# A minibinder against an ImmA/IrrE family metallo-endopeptidase

The starting design, an 87-residue minibinder, laid its first helix across a largely hydrophobic face of an ImmA/IrrE family metallo-endopeptidase from Corallococcus sp. CA054B. All structures and changes in binding described here were predicted, and none was measured.

Target sequence: MGRHPEDHPSEGEVEVKFNKGGGGHCADRGQSYGSIETAAEGVRAKISPKLPLTQALAGCQVFERLGLFKVVVDKKTVGLDPAVSKVPEGVEALSLYWREKNVIVVALSEQTYGRLEEDDYRARFSVYHEVGHAVLHPGELLRRALMSHNAAAFYRGEPREHPLFMDTEWQANSFAGAMLMPAKGLAELERQKGRLTTIMVQRAFRVSSEAALIRLKIYNSRKDELLGT

Starting design: MRRFSSEEEDKILILVIHMRDGSIKKYVVNLERFPKNPSKDQLKLYVLMYIAVTLRIPFDDIEYVRARLIPPDEEDKVEEIIEELMR

Here is the predicted structure of the unmutated complex.
């Protein structure tokens, strides 16, 4: 298989090579509420080090600053590359490994990016969800793309124990929650204002009432683990 | 940040995926409101996204992909183009 001798490919035509990696699979691990919280704290500190933990993190600034973040995948340092592009039908955001450029692309549709610029909660959740995949699931990204699912569907999930600590989507959703509503931010807000209500959390972090309610329940039941105490 | 321009029209995307096992997978995709004159990077990225998300083919199973974007009124050329991309 060879290319025809044109000076370059004609418009509307591309060839994409999929070079095989040099090592074995990069295994992803199970996560706890505590370990996810620590990962989110690290990302938040790197992207917005001066932002108080009691204040909402703007999704647009996170997305535009993803290039500051690097991960190690299969013994290679891989950067994150934010993109705004046409995406396949039904996709708000996705993460994929682009082998030719050795980057993890975090891609949003124009519509999702526009909502992110308006600080829309769902757009922010989608970006943080994909950042969670890039940070927690680089091994999976060597093999396939990961994408944001409907965040409302996650929060409407069955009230049962499931094997969540190994579930990549649960981990990414939990990471997004920790980015949006850091446990240490909740603790400080609680110290300042007393017992937290859903509306206090909603206002502080600019999230939906449903998201605030769910996160506050997790915080109250898992406070020591989330805070590392 | 990569941000691709958005003058748009309907397109047909032809994908010919050369698998590492020697097999070839062929797809003809109707795309509504797609960038009219996408850059190479824009088209490559979309092809990667489509393969990963819609087709769900593991990247490790693929040797390379050839893709061609044509206007819908050239639909009668699809089979000819597939044969060209298989070479």

Residues belong to the binder unless marked as the target's. On the helix, L45, L48 and M49 gathered around target L96, while D41 and K44 formed salt bridges with target K101 and E100. The third strand, E63 to L69, paired with the target backbone from F18 to G12, and the N-terminus ran alongside target P82 to V84.

## The paired strand and N-terminus

Trial 1 changed V to A at positions 53 and 65, and E to R at position 80. The set was predicted to be harmless but no improvement, so the starting design remained the baseline. A53 only grazed target M147, and A65 lost its packing on target F18 but kept its backbone hydrogen bond to target V16. I51 now reached target F18, perhaps compensating.

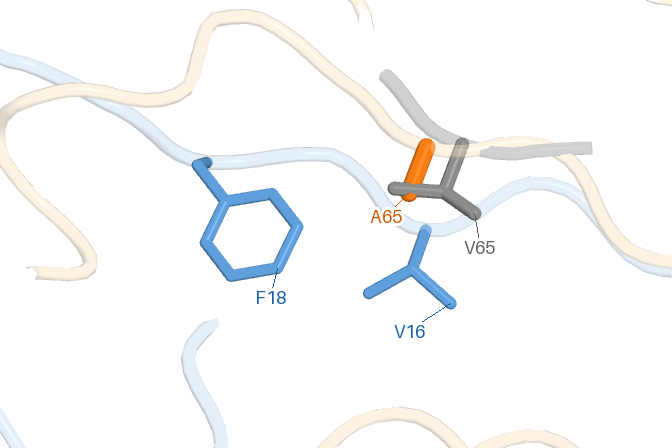
V to A at position 65 beside target V16 and F18, with the old side chain gray, the new one orange and target residues blue. The close-ups each come from a single predicted structure, whose polar contacts are dashed; some don't hold up in repeat predictions, and the text doesn't count them.

Trial 2 combined M to Y at position 1, L to F at 45 and A to V at 67. The modelled interaction got weaker, and the set was dropped. F45 extended its packing to target A107, but Y1 left target F63 and Y113, and V67 lost the backbone bond to target V14. Either loss may have outweighed the gain.

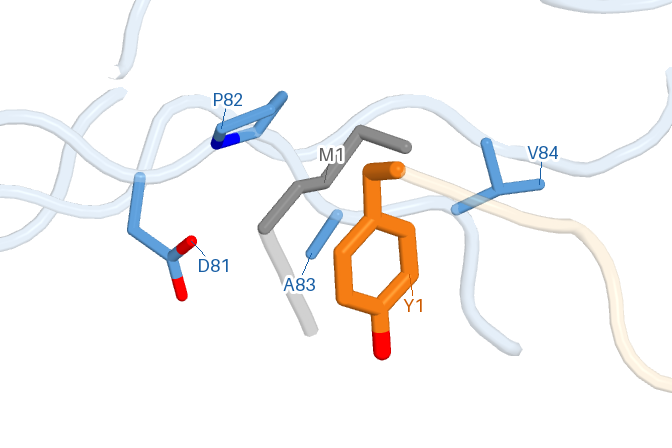
M to Y at position 1 near target D81 to V84, with the old binder laid onto the new pose.

Trial 3 changed R to I at position 2, K to D at 40 and Y to V at 64. Predicted binding held steady, and the baseline stayed. I2 traded arginine's salt bridge with target D81 for packing on target W98. D40 and V64 kept their predecessors' contacts, suggesting tolerant positions.

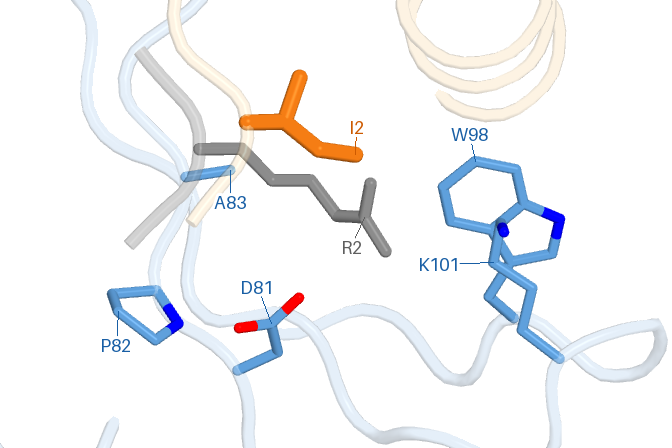
R to I at position 2 among target D81, W98 and K101.

Trial 4 introduced M to F at position 1, A to Y at 52, E to L at 63 and Y to R at 64. The predicted effect was neutral, and none was kept. F1 added target E64 and V84 to its contacts, and R64 formed a salt bridge with target E15, but Y52 lost alanine's contact with target A145.

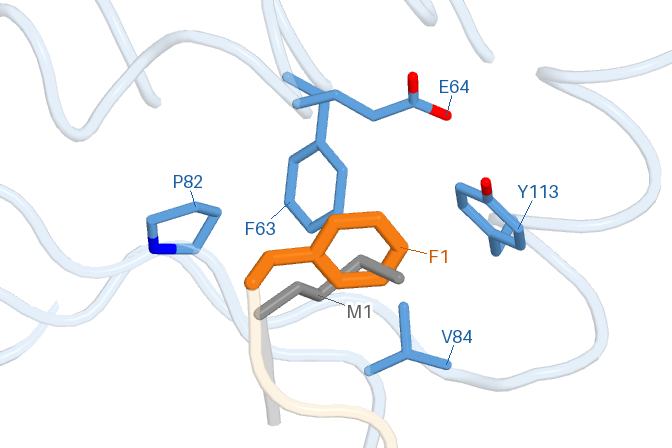
M to F at position 1 near target F63, E64, V84 and Y113.

## The helix and neighbouring loops

Trial 5 changed D to Q at position 41, Y to F at 46 and D to E at 60. By the model, this design was far less likely to bind, and it was discarded. Uncharged Q41 lost the salt bridge to target K101, and R2 lost its own to target D81. F46 retained tyrosine's packing, so lost charge pairing is a plausible cause, though the missing hydroxyl could also matter.

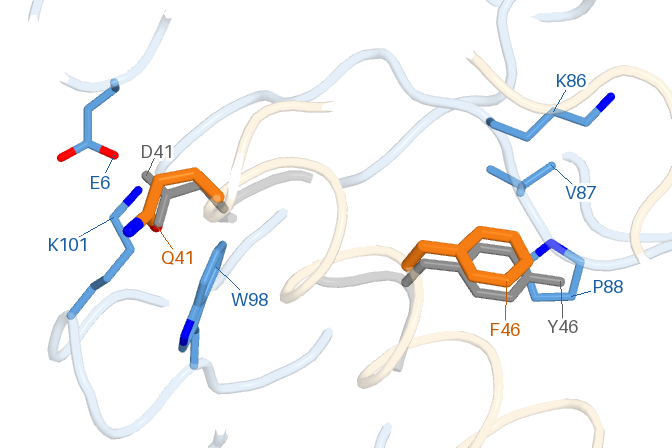
Y to F at position 46 and D to Q at 41, with target K86, P88, W98 and K101.

Trial 6 combined E to F at position 32, F to S at 34, P to L at 35 and A to Y at 67. The predicted effect was strongly negative, and the baseline stood. Positions 32 and 34 released target K86, although L35 settled against it. Y67 touched target V14 without the backbone bond, suggesting that bulk here disturbed strand pairing.

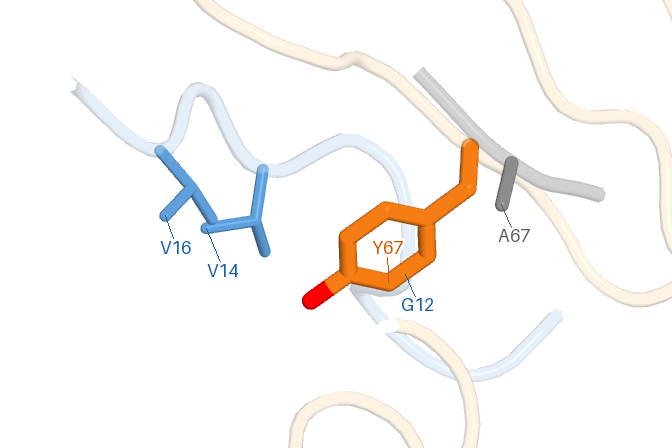
A to Y at position 67 beside target G12, V14 and V16.

Trial 7 changed I to L at position 17, E to K at 32 and I to V at 62. The modelled interaction hardly moved, so nothing was carried forward. L17 lay outside the interface, and V62 still met target F18. Position 32 bonded to target K86 through its backbone, which probably explains why charge reversal was tolerated.

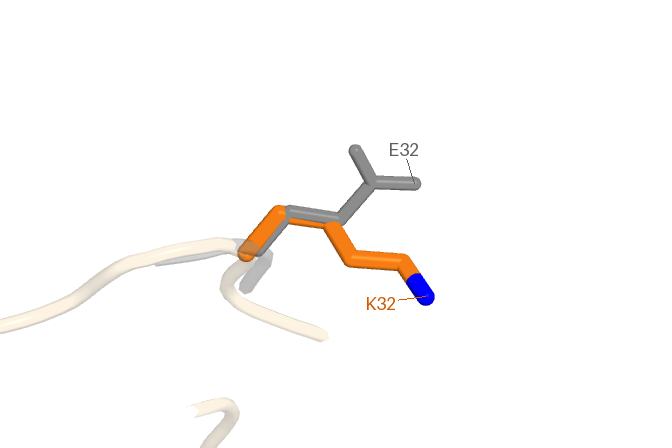
E to K at position 32, with no target residue close enough to be drawn.

Trial 8 introduced M to W at position 1, R to M at 2, E to W at 32 and R to N at 68. Expected binding was about the same, leaving the baseline in place. Salt bridges to target D81 and E13 disappeared, perhaps offset by W1 reaching target V84, M2 meeting target W98 and N68 hydrogen bonding to target S10.

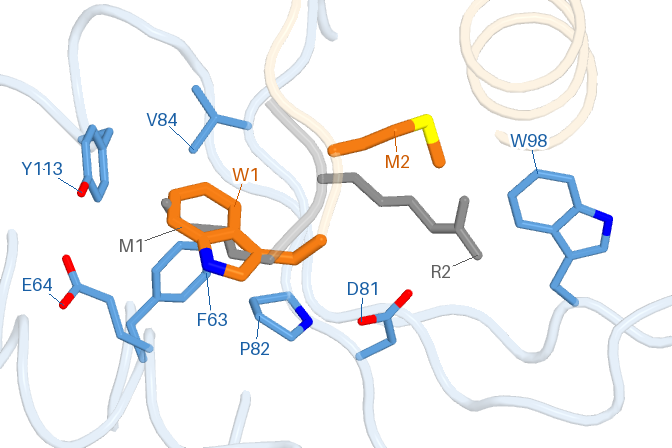
M to W at position 1 and R to M at 2, near target F63, D81, V84 and W98.

Trial 9 changed K to Q at position 44, Y to H at 46 and A to E at 52. The set was predicted to be very harmful and was dropped. Q44 replaced the salt bridge to target E100 with a hydrogen bond and left target V14. H46 lost target V87 and P88, while E52 lost target A145. The helix had apparently given up useful packing.

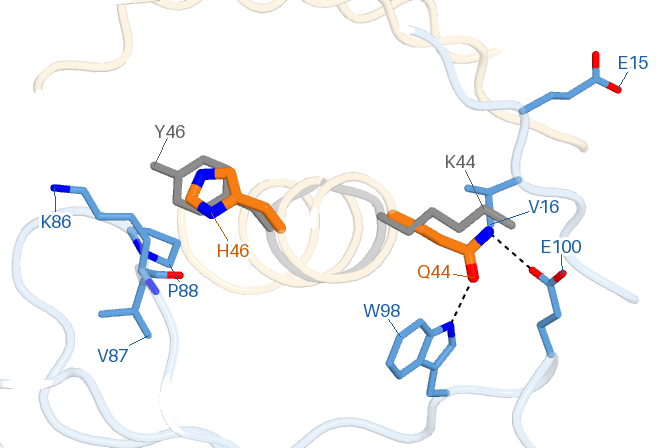
K to Q at position 44 and Y to H at 46, with target V87, P88, W98 and E100.

## The hydrophobic face and its rim

Trial 10 combined R to I at position 2, L to M at 48, M to I at 49 and E to R at 84. The modelled interaction got stronger, and this design became the baseline. I2 met target W98 and removed a positive charge near target K101, although the same mutation had been in the neutral trial 3. M48 kept leucine's partners, I49 retained only target V87 and L94, and R84 brushed target E13, where a positive charge should suit. E8 gained a salt bridge to target K86. No mutation could be credited alone.

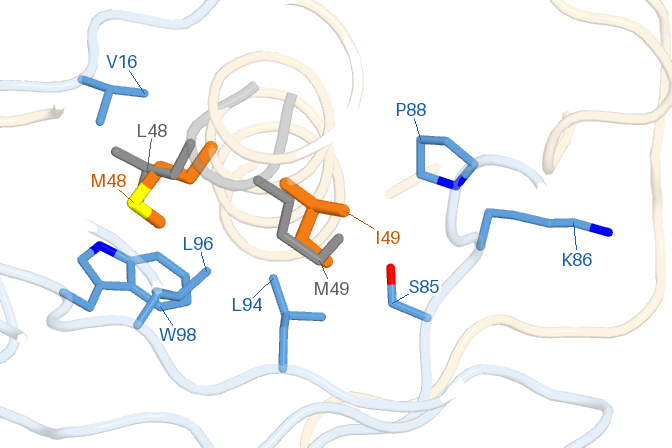
M to I at position 49 and L to M at 48, among target V16, L94, L96 and W98.

Trial 11 changed M to K at position 1, V to A at 47, F to L at 59 and Y to Q at 64. The result was expected to be a much weaker binder and was set aside. K1 abandoned target F63, P82 and A83, L59 no longer reached target L96, and Q64 lost target K17. Reduced hydrophobic coverage was a likely cause.

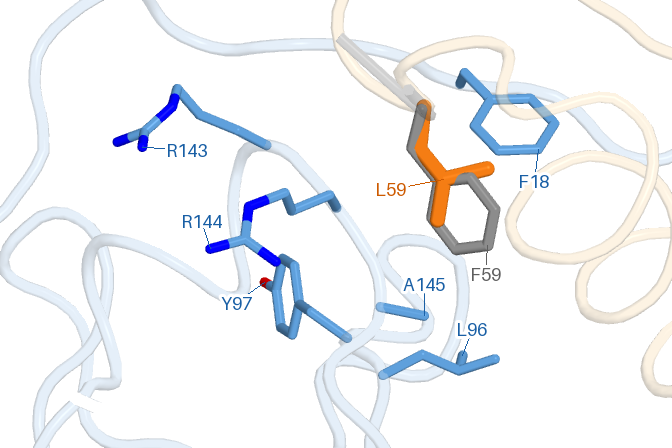
F to L at position 59 near target F18, L96 and R143.

Trial 12 introduced I to W at position 49, E to F at 63 and R to L at 84. Binding became far less likely, by the model, and the baseline was retained. W49 spread onto target S85, P88, A107 and L108, while F59 lost target L96. The large ring may have crowded the interface, but the contacts gave no clear explanation.

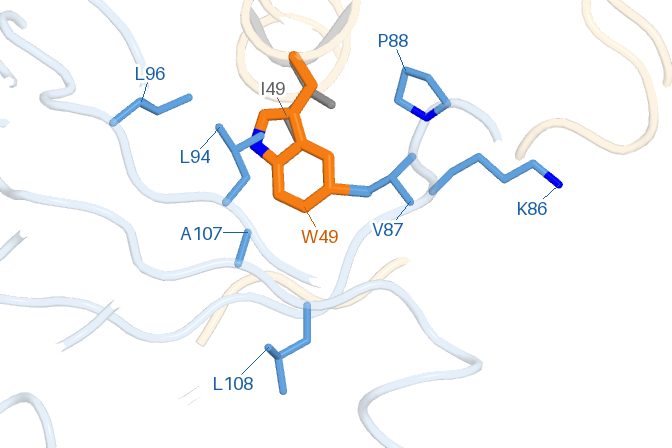
I to W at position 49 among target V87, L94, A107 and L108.

Trial 13 changed M to F at position 1, F to V at 34, K to P at 44 and A to E at 52. Their predicted effect was sharply negative, and all were discarded. P44 lost target V16 and the salt bridge to target E100, and proline may also have distorted the helix. E52 put a charge against hydrophobic target L146.

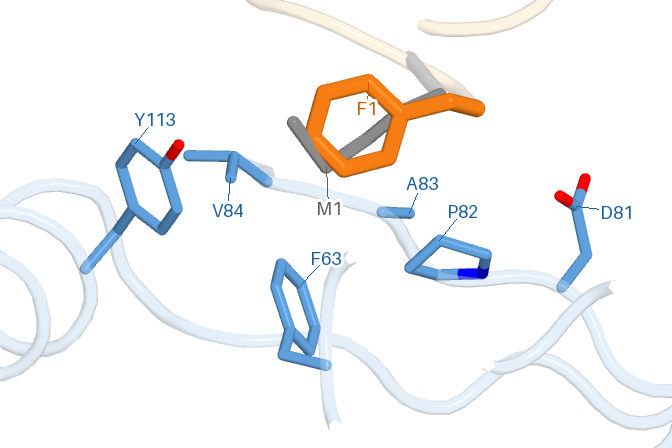
M to F at position 1 near target F63, P82 and Y113.

## Along the strand edge

Trial 14 combined D to E at position 41, F to I at 59 and E to Q at 63. The modelled interaction got much weaker, so the baseline stayed. E41 kept the salt bridge to target K101 but left target W98. I59 lost target L96 and the backbone bond to target R143, again suggesting that an aliphatic side chain could not replace this ring.

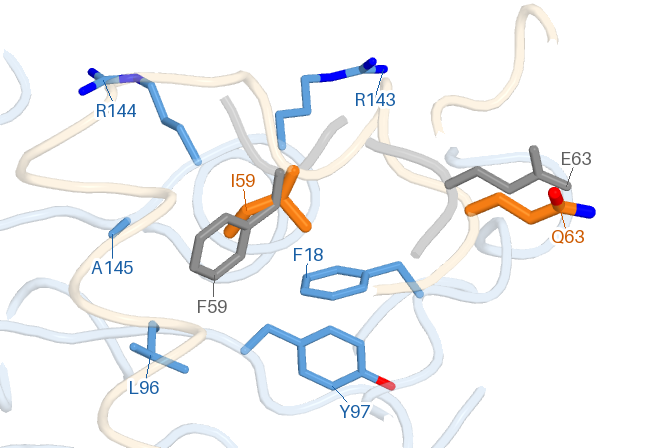
F to I at position 59 and E to Q at 63, with target F18, L96 and R143.

Trial 15 changed V to A at position 65, R to K at 68 and E to R at 80. The set was predicted to be helpful and entered the baseline. K68 kept the salt bridge to target E13 and moved its hydrogen bond from target S10 to the backbone of target E11. A65 lost target F18 but stayed paired, V47 gained packing on target V16, and R66 formed a salt bridge with target E15. R80 made no lasting contact. A65 and R80 had appeared in the neutral trial 1, but in a different background, so K68 was not isolated as the cause.

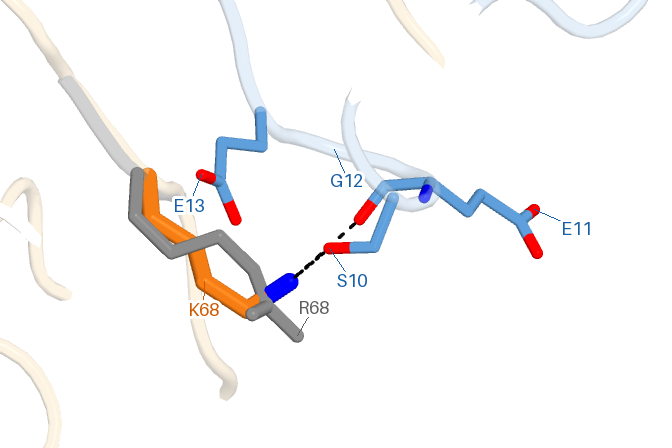
R to K at position 68 beside target S10, E11 and E13.

Trial 16 introduced I to T at position 2, F to V at 4 and A to S at 67. Predicted binding was essentially unchanged, and none was adopted. T2 and V4 came away from the target at little apparent cost, while the small S67 preserved the backbone bond to target V14.

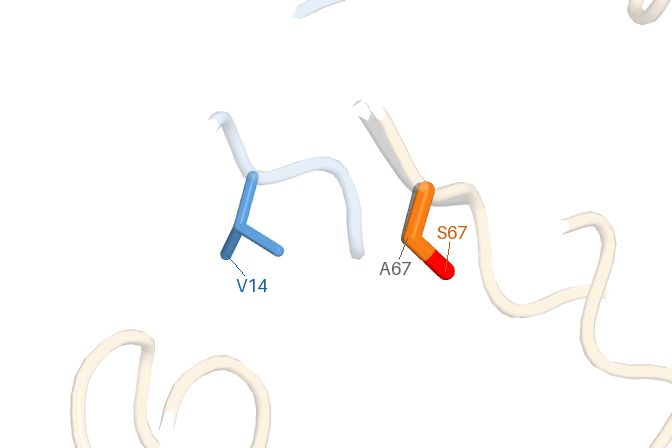
A to S at position 67 beside target V14.

## The whole interface

The best design carried the mutations of trials 10 and 15 and was expected to be a much stronger binder than the start, with a confidently predicted interface.

Final design: MIRFSSEEEDKILILVIHMRDGSIKKYVVNLERFPKNPSKDQLKLYVMIYIAVTLRIPFDDIEYARAKLIPPDEEDKVERIIERLMR

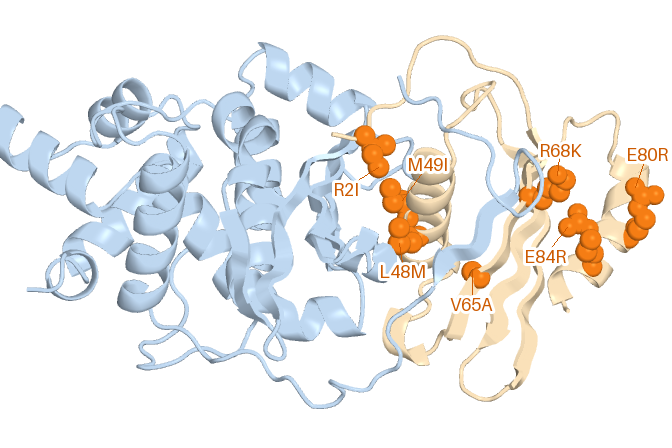
The final complex, with the target pale blue, the binder pale orange and side chains that differ from the start as orange spheres.

Because mutations came in groups, preferences at single positions remained inferences. The predictions favored medium-sized hydrophobic side chains at positions 45, 48 and 49 over target L94, L96 and W98, with F59 reaching target F18 and L96. Around this core they favored D41 and K44 opposite target K101 and E100, and Y46 against target K86. Along the strand, they favored intact backbone pairing, small residues at 65 and 67, and positive charges facing target E13 and E15.

Positions 2, 32 and 64 tolerated varied chemistry. The predictions argued against aromatic bulk at 45 or 49, glutamate at 52, valine or tyrosine at 67, and the tested replacements of D41, K44, Y46 and F59.